The starting design is a 117-residue nanobody that sits against large ribosomal subunit protein uL23 of Trichodesmium erythraeum, touching it with all three CDR loops.

Target: MKLDSRDLVDIIKNPVVTEKATRLMELNQYTFDVDPRATKPMIKQVIEQIFEVKVIGINTLNLPRKKRRVGKYIGFKPRYKRAIVTLEDGEPIRKVLFPDL

Starting design: QLQLVESGGGLVQAGGSMRLSCAASGSGITLYSGWHRQAPGKQRELVAAIVGSSLYYDDSVKGRFTISRDNTKNTVYLQMNSLKVEDTAVYYCARFVYSNYRFEYYWGQGTQVTVSS

Computed backbone of the complex, before any changes:
């Protein structure tokens, strides 16, 4: 197994805890904001290694960019990619990341 | 907030042994603990890591280095045996931590390990 610490740090940014994301947990689906350059195999590898779980499905979508005004210039904030990860058994993730749910 | 305090580096002769320590203070769930090194003119490389319950070692150190942790002291160790001149580098400890619904990566200050022939 080839492990690169930069890939671990750069791939997952935060879990998403909206009401919709919370309802998805009942279906063993867990939502994360991830690096926009992350691929499905990379996300799978990181989640499986860190949490010792089996990922059986991943859906990704790009979030809309938000405009950012800096003086007379208009640019964009860095966007995130959102991943919805389906697990065979989500108990290890729930206990660690969502103890209050 | 997590703070990492490294100790244990220095000068050692080839064939010798050295133990690095990385004590952490602060809160959060540790998801990854690792030791990295950077030799002069080279990029920083992962030497050993604890990921979940699994251990990783770079091929160049396998069988000679051992990573371990003491959860009661919140400290991660790197035991380095049979040291070679090519192990000379600045060694950094690192932790990947989950706290307050965020993932954060913390680095120590680095400690010099010099192996003389």
């Amino acid at each position: 197994m080839k492990l690169d610490s930069r890939d671990l740090v750069d791939i997952i940014k935060n879990p998403v805890v909206t009401e919709k994301a919370t309802r998805l947990m009942e279906l063993n689906q867990y939502t994360f904001d991830v690096d926009p350059r992350a691929t499905k195999p990379m996300i799978k590898q990181v989640i499986e290694q860190i949490f010792e779980v089996k990922v059986i499905g991943i859906n990704t979508l790009n979030l809309p960019r938000k405009k950012r005004r800096v003086g007379k210039y208009i640019g964009f904030k860095p966007r995130y990619k959102r991943a919805i990860v389906t697990l065979e058994d989500g108990e290890p993730i729930r206990k660690v990341l969502f103890p209050d749910l | 907030q997590l703070q990492l305090v490294e100790s244990g580096g220095g000068l050692v002769q080839a064939g010798g042994s050295m133990r690095l320590s990385c004590a952490a203070s602060g809160s959060g769930i540790t998801l990854y603990s690792g030791w990295h090194r950077q030799a002069p003119g080279k990029q920083r490389e992962l030497v050993a890591a604890i990921v979940g319950s699994s251990l990783y070692y770079d091929d160049s150190v396998k069988g000679r280095f051992t990573i371990s942790r003491d959860n009661t002291k919140n400290t991660v160790y790197l035991q380095m045996n049979s040291l070679k001149v090519e192990d000379t580098a600045v060694y950094y400890c690192a932790r990947f931590v989950y706290s307050n619904y965020r993932f954060e990566y913390y680095w120590g200050q680095g400690t010099q390990v010099t192996v003389s022939s």

Residues are numbered sequentially along each chain, without an antibody numbering scheme. CDR3 covers a largely hydrophobic target surface that includes Val9, Ile12, Pro15 and Leu97. CDR1 reaches target Leu8, Ile50, Phe51 and Val96, while CDR2 meets Gln49, Ile50 and Glu52. All structures, and all judgments of whether binding rises, falls or holds, are computed rather than measured. Each variant is made from the best design so far, called the baseline.

The first variant combines Gly52Glu in CDR2 with Arg102Gly in CDR3. Gly52 only grazes target Ile50 and Glu52, as Arg102 does target Lys13. In this variant, the predicted bond with the target is far weaker than in the baseline. No reliable pose emerges, but a glutamate here may crowd the interface and repel the target's own Glu52.

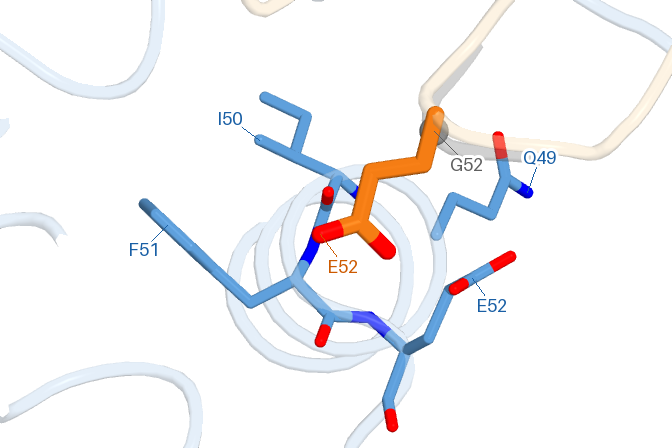
Gly52Glu is overlaid on the baseline pose near target Gln49, Ile50, Phe51 and Glu52, with the old residue gray, the new one orange and target residues blue. Dashes in these pictures mark polar contacts in a single prediction; the text follows the consensus of the predictions, so the two can differ.

Ser53His and Phe103Asp replace a CDR2 serine that hydrogen-bonds to target Glu52 and a CDR3 ring nestled among target Ile12, Lys13, Asn14, Pro15, Phe32, Phe51 and Leu97. With both included, the binder is expected to underperform the baseline badly. It cannot be placed with confidence, plausibly because burying a charge in that mostly nonpolar pocket is costly.

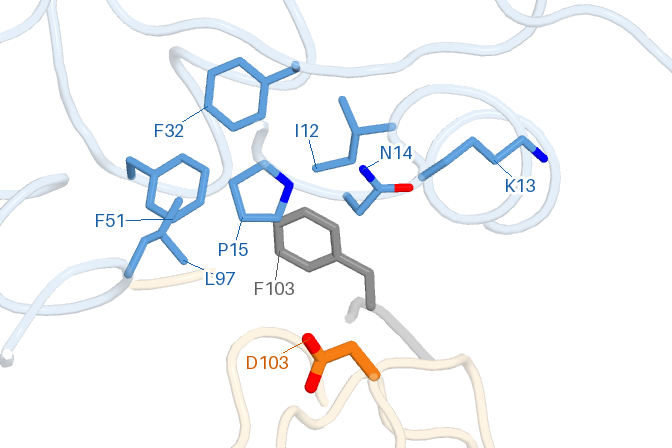
Phe103Asp is overlaid on the baseline pose among target Ile12, Pro15, Phe32, Phe51 and Leu97.

Phe96Leu and Tyr105Lys remove two CDR3 rings, the first lying against target Val9, Ile12 and Ile50, the second against Val9. Predicted binding after these mutations is stronger, and the variant becomes the baseline. Leu96 touches target Ile12, Lys105 keeps the Val9 contact and forms a salt bridge with target Asp10, and binder Tyr32 also reaches Val9. Lysine probably suits this spot by offering both a hydrocarbon stem and a positive tip, though its contribution is not isolated.

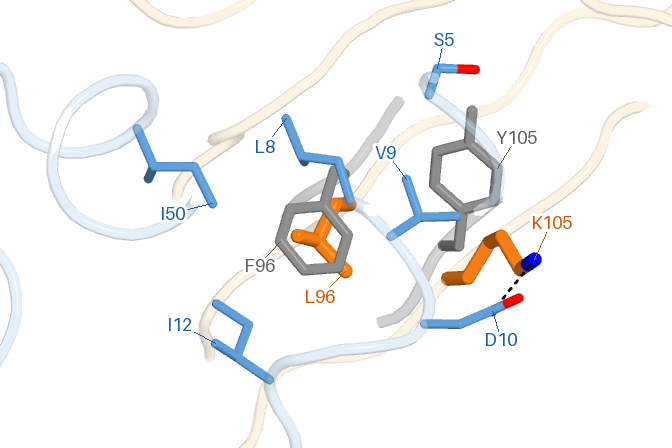
Phe96Leu and Tyr105Lys appear with target Val9, Asp10, Ile12 and Ile50.

In CDR1, Thr30Asn changes a residue without a steady target contact, and Tyr32Phe takes the hydroxyl off a ring touching target Ser5, Leu8 and Val9. The modelled bond with the target is stronger than in the baseline, so both mutations are carried forward. Asn30 likewise has no steady partner, and binder Phe32 rests on target Leu8 and Val9. A nonpolar ring may suit these aliphatic neighbors, but no new contact explains the gain.

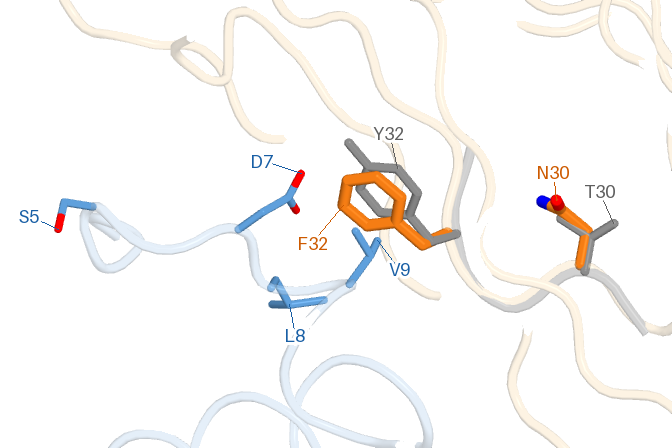
Tyr32Phe and Thr30Asn appear with target Ser5, Asp7, Leu8 and Val9.

Ser53Phe replaces the hydrogen-bonding partner of target Glu52, while Phe103Tyr adds a hydroxyl to the ring in the pocket around target Phe32 and Phe51. With this pair, the binder is expected to fall far short of the baseline. No dependable pose is found. The pocket may have no room for a hydroxyl, or the loss of the serine may contribute.

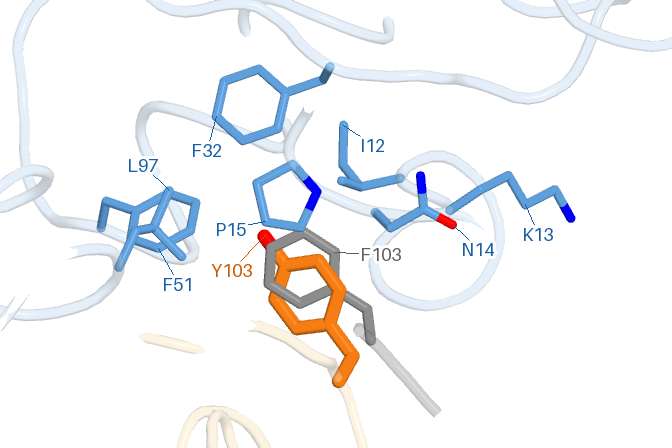
Phe103Tyr is shown among target Ile12, Pro15, Phe32, Phe51 and Leu97.

Ser53Tyr again alters the residue facing target Glu52, and Tyr56Thr shortens a CDR2 side chain with no stable contact. Computed binding after these mutations is weaker. Tyr53 keeps the backbone hydrogen bond and leans on Glu52, but the side-chain hydrogen bond is gone, and Thr56 gains no partner. Packing seems a poor substitute for a hydroxyl bonded to the glutamate.

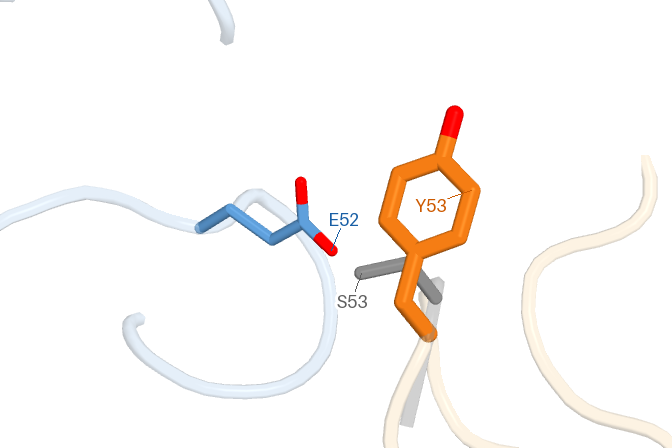
Ser53Tyr is shown beside target Glu52.

Leu31Tyr enlarges a CDR1 residue lying on target Ile50 and Phe51, and Gly52Gln adds a side chain where the binder skims target Gln49, Ile50 and Glu52. In this variant, the predicted association is far weaker than in the baseline. Tyr31 keeps both partners, and Gln52 touches Ile50 and Glu52 and hydrogen-bonds to the Ile50 backbone. However, the pose shifts, separating binder Ile29 from target Val96 and binder Leu96 from target Val9 and Ile12. The added bulk probably wins local contacts at the expense of the overall fit.

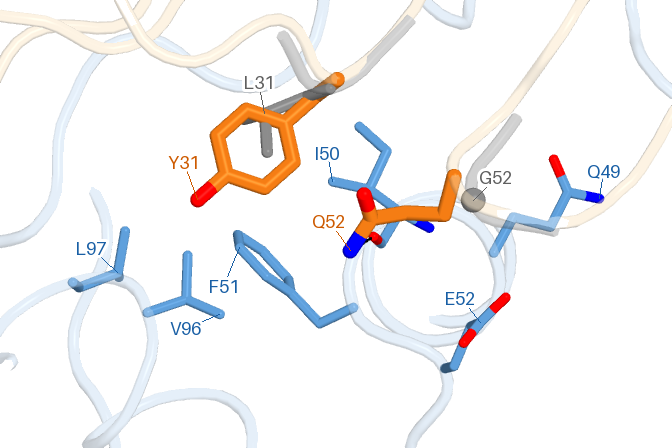
Leu31Tyr and Gly52Gln appear with target Gln49, Ile50, Phe51, Glu52 and Val96.

Tyr98Ile removes a CDR3 ring that touches target Pro15 and Leu97 and hydrogen-bonds to the Leu97 backbone. It comes with Arg102Gln, at a position just brushing target Lys13 and Asn14. A binder carrying both is expected to trail the baseline by a wide margin. Ile98 meets target Val96 and Leu97 without the hydrogen bond, and Gln102 stays peripheral. Binder Phe103 trades its backbone bond with target Lys13 for one to Asn14 and loses Leu97, suggesting that the tyrosine helps seat the loop.

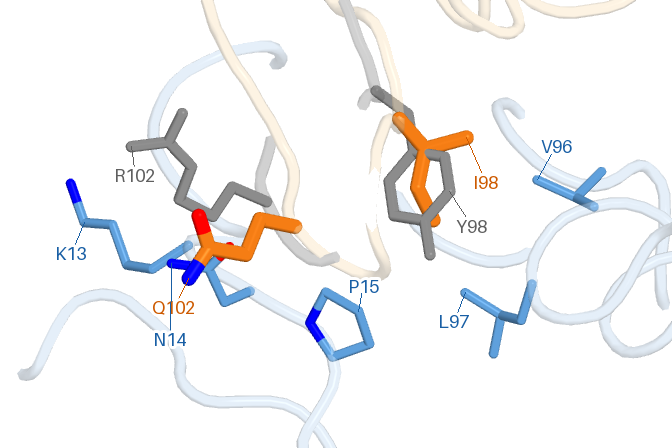
Tyr98Ile and Arg102Gln appear with target Lys13, Asn14, Pro15, Val96 and Leu97.

Phe32Tyr restores the binder's hydroxyl near target Leu8 and Val9, while Tyr101Thr removes a CDR3 ring spanning target Pro15, Val17 and Phe98. Predicted binding after the change is weaker. Tyr32 keeps the same neighbors, but Thr101 only grazes target Asn14 and Pro15. Binder Leu96 also loses target Val9, and Phe103 again switches its backbone bond to Asn14. Threonine is probably too short to cover this hydrophobic patch.

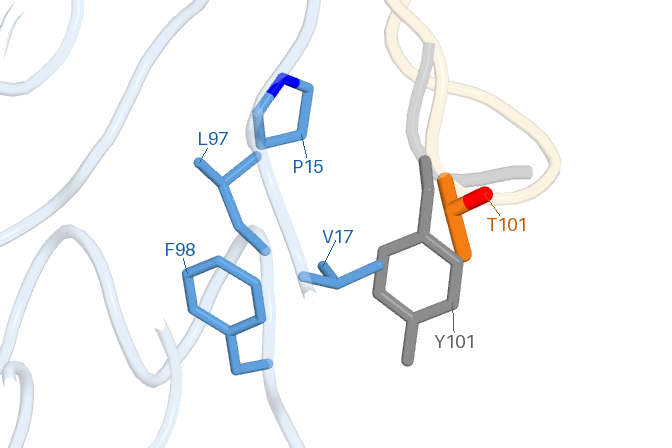
Tyr101Thr is shown with target Pro15, Val17, Leu97 and Phe98.

Leu96Phe and Lys105Phe replace the leucine on target Val9 and Ile12 and the lysine that touches Val9 and pairs with Asp10. Here the modelled bond with the target is far weaker than in the baseline. Phe96 reaches target Leu8, Val9, Ile12 and Ile50, Phe105 meets Ser5 and Val9, and binder Tyr56 picks up target Lys2. The broader packing apparently cannot make up for the lost salt bridge.

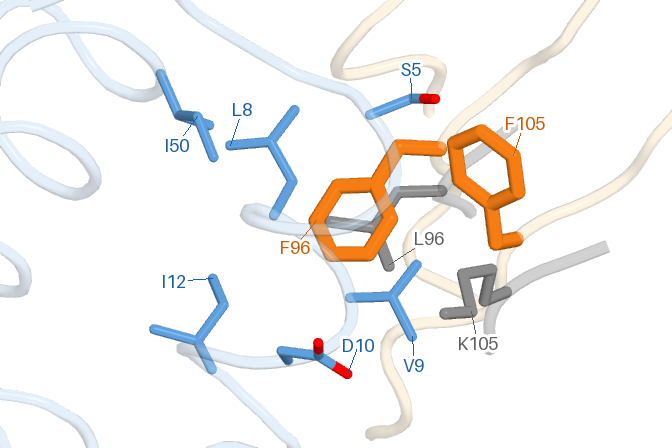
Leu96Phe and Lys105Phe appear with target Ser5, Leu8, Val9, Asp10, Ile12 and Ile50.

Tyr101Val shrinks the residue covering target Pro15, Val17 and Phe98, and Lys105Met removes the charge facing target Asp10. As long as both are included, the binder is predicted to underperform the baseline. Val101 holds Pro15 and Val17 but misses Phe98, while Met105 lies on target Ser5 and Val9. Binder Phe32 and Leu96 lose target Val9 and Ile12, respectively. Shorter reach and the missing charge pair may both matter.

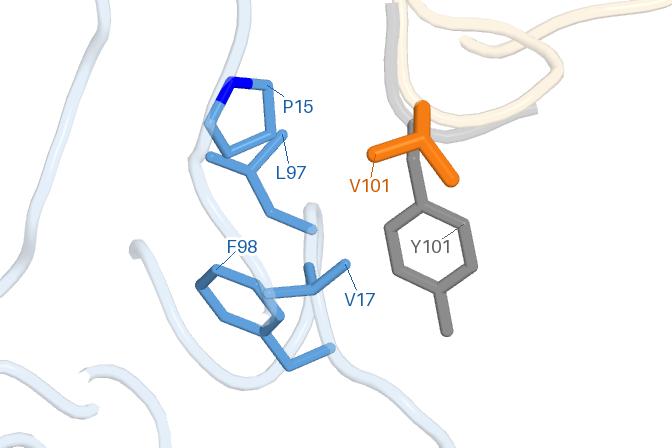
Tyr101Val is shown with target Pro15, Val17, Leu97 and Phe98.

Ile29Met changes the CDR1 contact with target Val96, and Phe103Gln replaces the pocket-filling residue whose backbone bonds to that of target Lys13. Computed binding after these mutations is far weaker, and no trustworthy pose remains. A flexible, polar amide is probably a poor replacement for the enclosed ring, although the methionine may share responsibility.

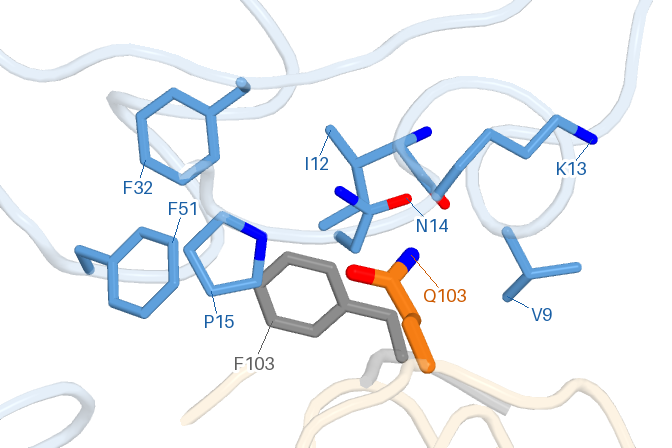
Phe103Gln is overlaid on the baseline pose near target Ile12, Lys13, Pro15, Phe32 and Phe51.

Tyr98Val and Tyr101Thr remove both tyrosines around target Pro15, one also engaging target Leu97 and the other Val17 and Phe98. In this variant, the predicted interaction is much weaker than in the baseline. The binder's placement is uncertain, but two short, branched side chains seem unlikely to cover the surface that the rings span.

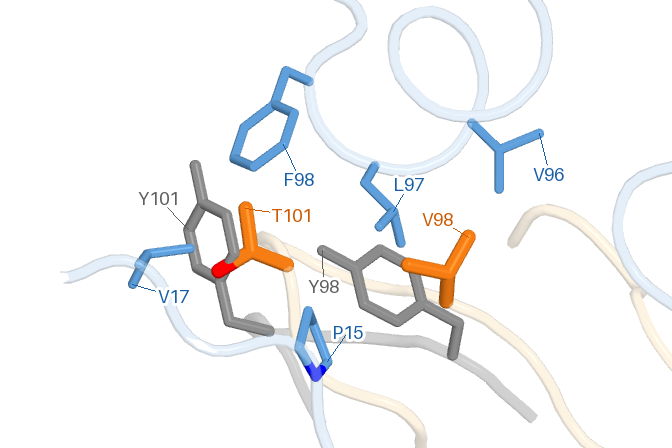
Tyr98Val and Tyr101Thr appear with target Pro15, Val17, Val96, Leu97 and Phe98.

Leu31Val shortens the side chain on target Ile50 and Phe51, and Tyr56Phe alters a ring with no lasting target contact. With these included, the binder is expected to lag behind the baseline. Val31 retains only Ile50, and although Phe56 finds target Leu3, binder Leu96 loses target Ile12 and binder Phe103 loses target Phe32. Leucine's length may be needed to reach Phe51 at the pocket's edge.

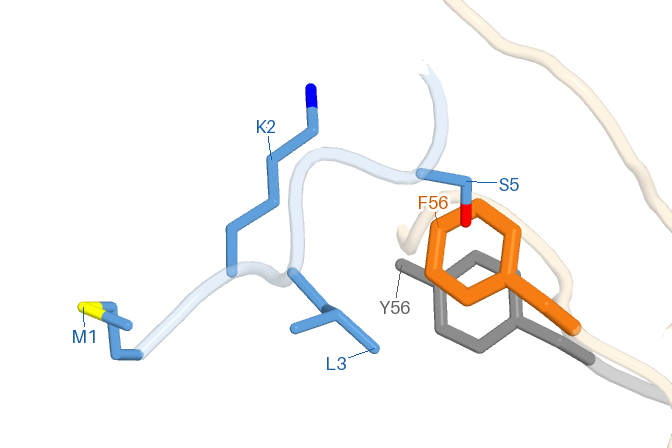
Tyr56Phe is shown with target Met1, Lys2, Leu3 and Ser5.

In CDR2, Val51Ile lengthens a side chain resting on target Gln49 and Ile50, and Tyr56Ser removes the unengaged ring. Predicted binding after these mutations is stronger, and both enter the baseline. Ile51 keeps the same partners and Ser56 has no steady one, while binder Phe32 and Leu96 lose target Leu8 and Ile12, respectively. Isoleucine may fit more snugly against the target helix, but the contacts do not account for the improvement.

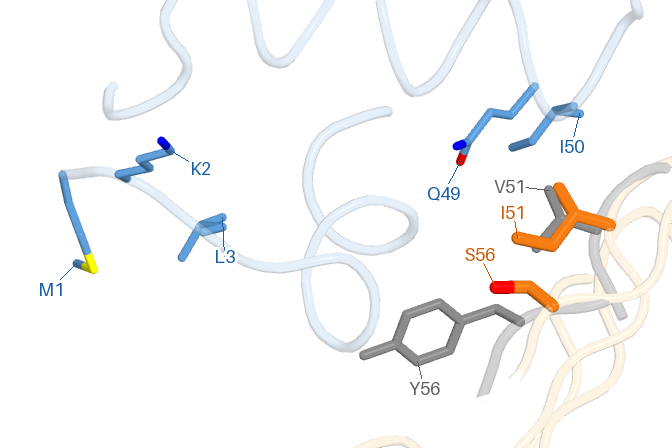
Val51Ile and Tyr56Ser appear with target Met1, Lys2, Leu3, Gln49 and Ile50.

Ser53Lys puts a positive charge in place of the serine bonded to target Glu52, and Leu96Phe enlarges a residue now touching only target Val9. In this variant, the computed bond with the target is weaker than in the baseline. Phe96 adds target Ile50. Lys53 keeps the backbone hydrogen bond and lies against Glu52 without forming a salt bridge, so the serine's side-chain bond appears to go unreplaced.

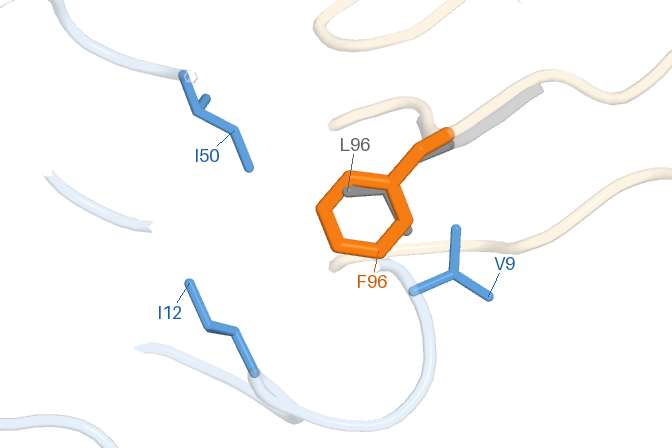
Leu96Phe is shown with target Val9, Ile12 and Ile50.

Gly52Arg adds a long side chain where glycine skims target Gln49, Ile50 and Glu52, and Phe103Trp enlarges the ring in the hydrophobic pocket. With both present, the binder is expected to perform far below the baseline. No convincing pose results. Crowding at either site could be the cause, so tryptophan cannot be blamed alone.

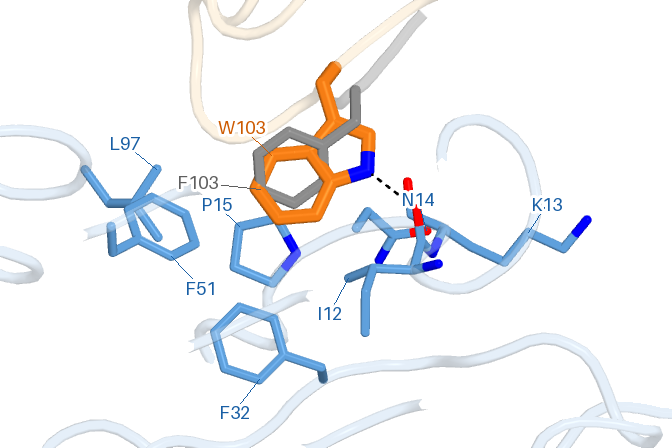
Phe103Trp is shown among target Ile12, Pro15, Phe32, Phe51 and Leu97.

Tyr101Arg and Lys105Arg replace the ring on target Pro15, Val17 and Phe98 and the lysine paired with target Asp10. Modelled binding after these mutations is far weaker. Arg105 preserves the salt bridge and adds hydrogen bonds to the backbone of target Val9 and Ile12, whereas Arg101 scarcely reaches Pro15. Uncovering the hydrophobic patch is therefore the likelier cause.

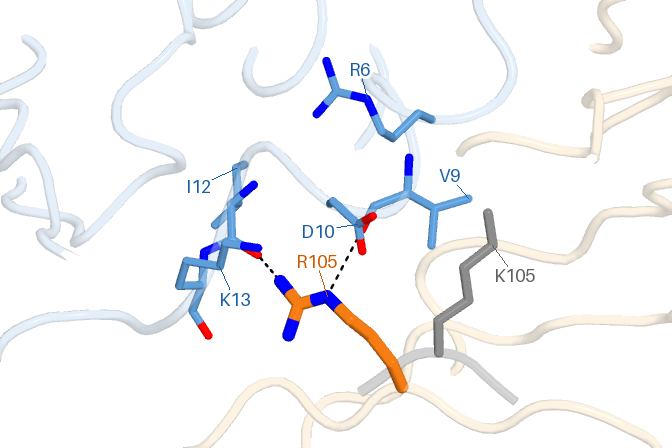
Lys105Arg is shown with target Arg6, Val9, Asp10, Ile12 and Lys13.

The best design overall carries Thr30Asn, Tyr32Phe, Val51Ile, Tyr56Ser, Phe96Leu and Tyr105Lys. It is predicted to bind far better than the starting design, and its interface is modelled with moderate confidence.

Final design: QLQLVESGGGLVQAGGSMRLSCAASGSGINLFSGWHRQAPGKQRELVAAIIGSSLSYDDSVKGRFTISRDNTKNTVYLQMNSLKVEDTAVYYCARLVYSNYRFEKYWGQGTQVTVSS

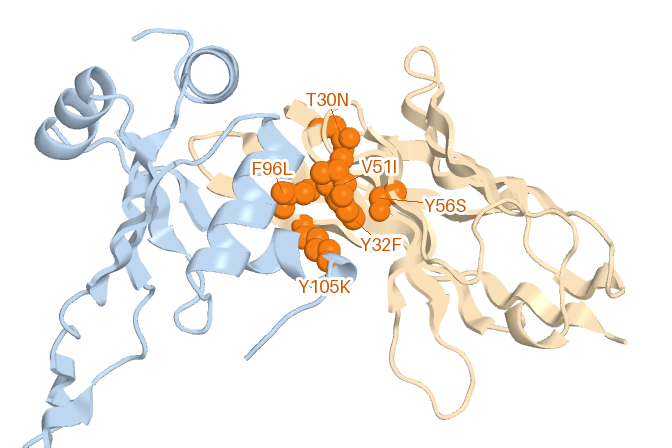
The final complex shows the target in pale blue and the binder in pale orange, with side chains that differ from the start as orange spheres.

Because every variant carries two mutations, preferences at single positions remain inferences. The predictions favor an aromatic CDR3 core, with Phe103 in the pocket lined by target Ile12, Pro15, Phe32, Phe51 and Leu97, Tyr98 bonded to the target Leu97 backbone, and Tyr101 across target Pro15, Val17 and Phe98. They also favor polar partners for two acidic target residues, Lys105 for Asp10 and the small Ser53 for Glu52.

The remaining contacts are mainly nonpolar: binder Ile29 on target Val96, Leu31 and Ile51 on target Ile50, and binder Phe32 and Leu96 on target Val9. Binder position 52 fares best as glycine, while positions 30 and 56 need no steady contact. The predictions argue against replacing Phe103, removing the rings at 98 or 101, adding bulk at 52 or 53, and giving up the positive charge at 105, even when the substitute touches more of the target.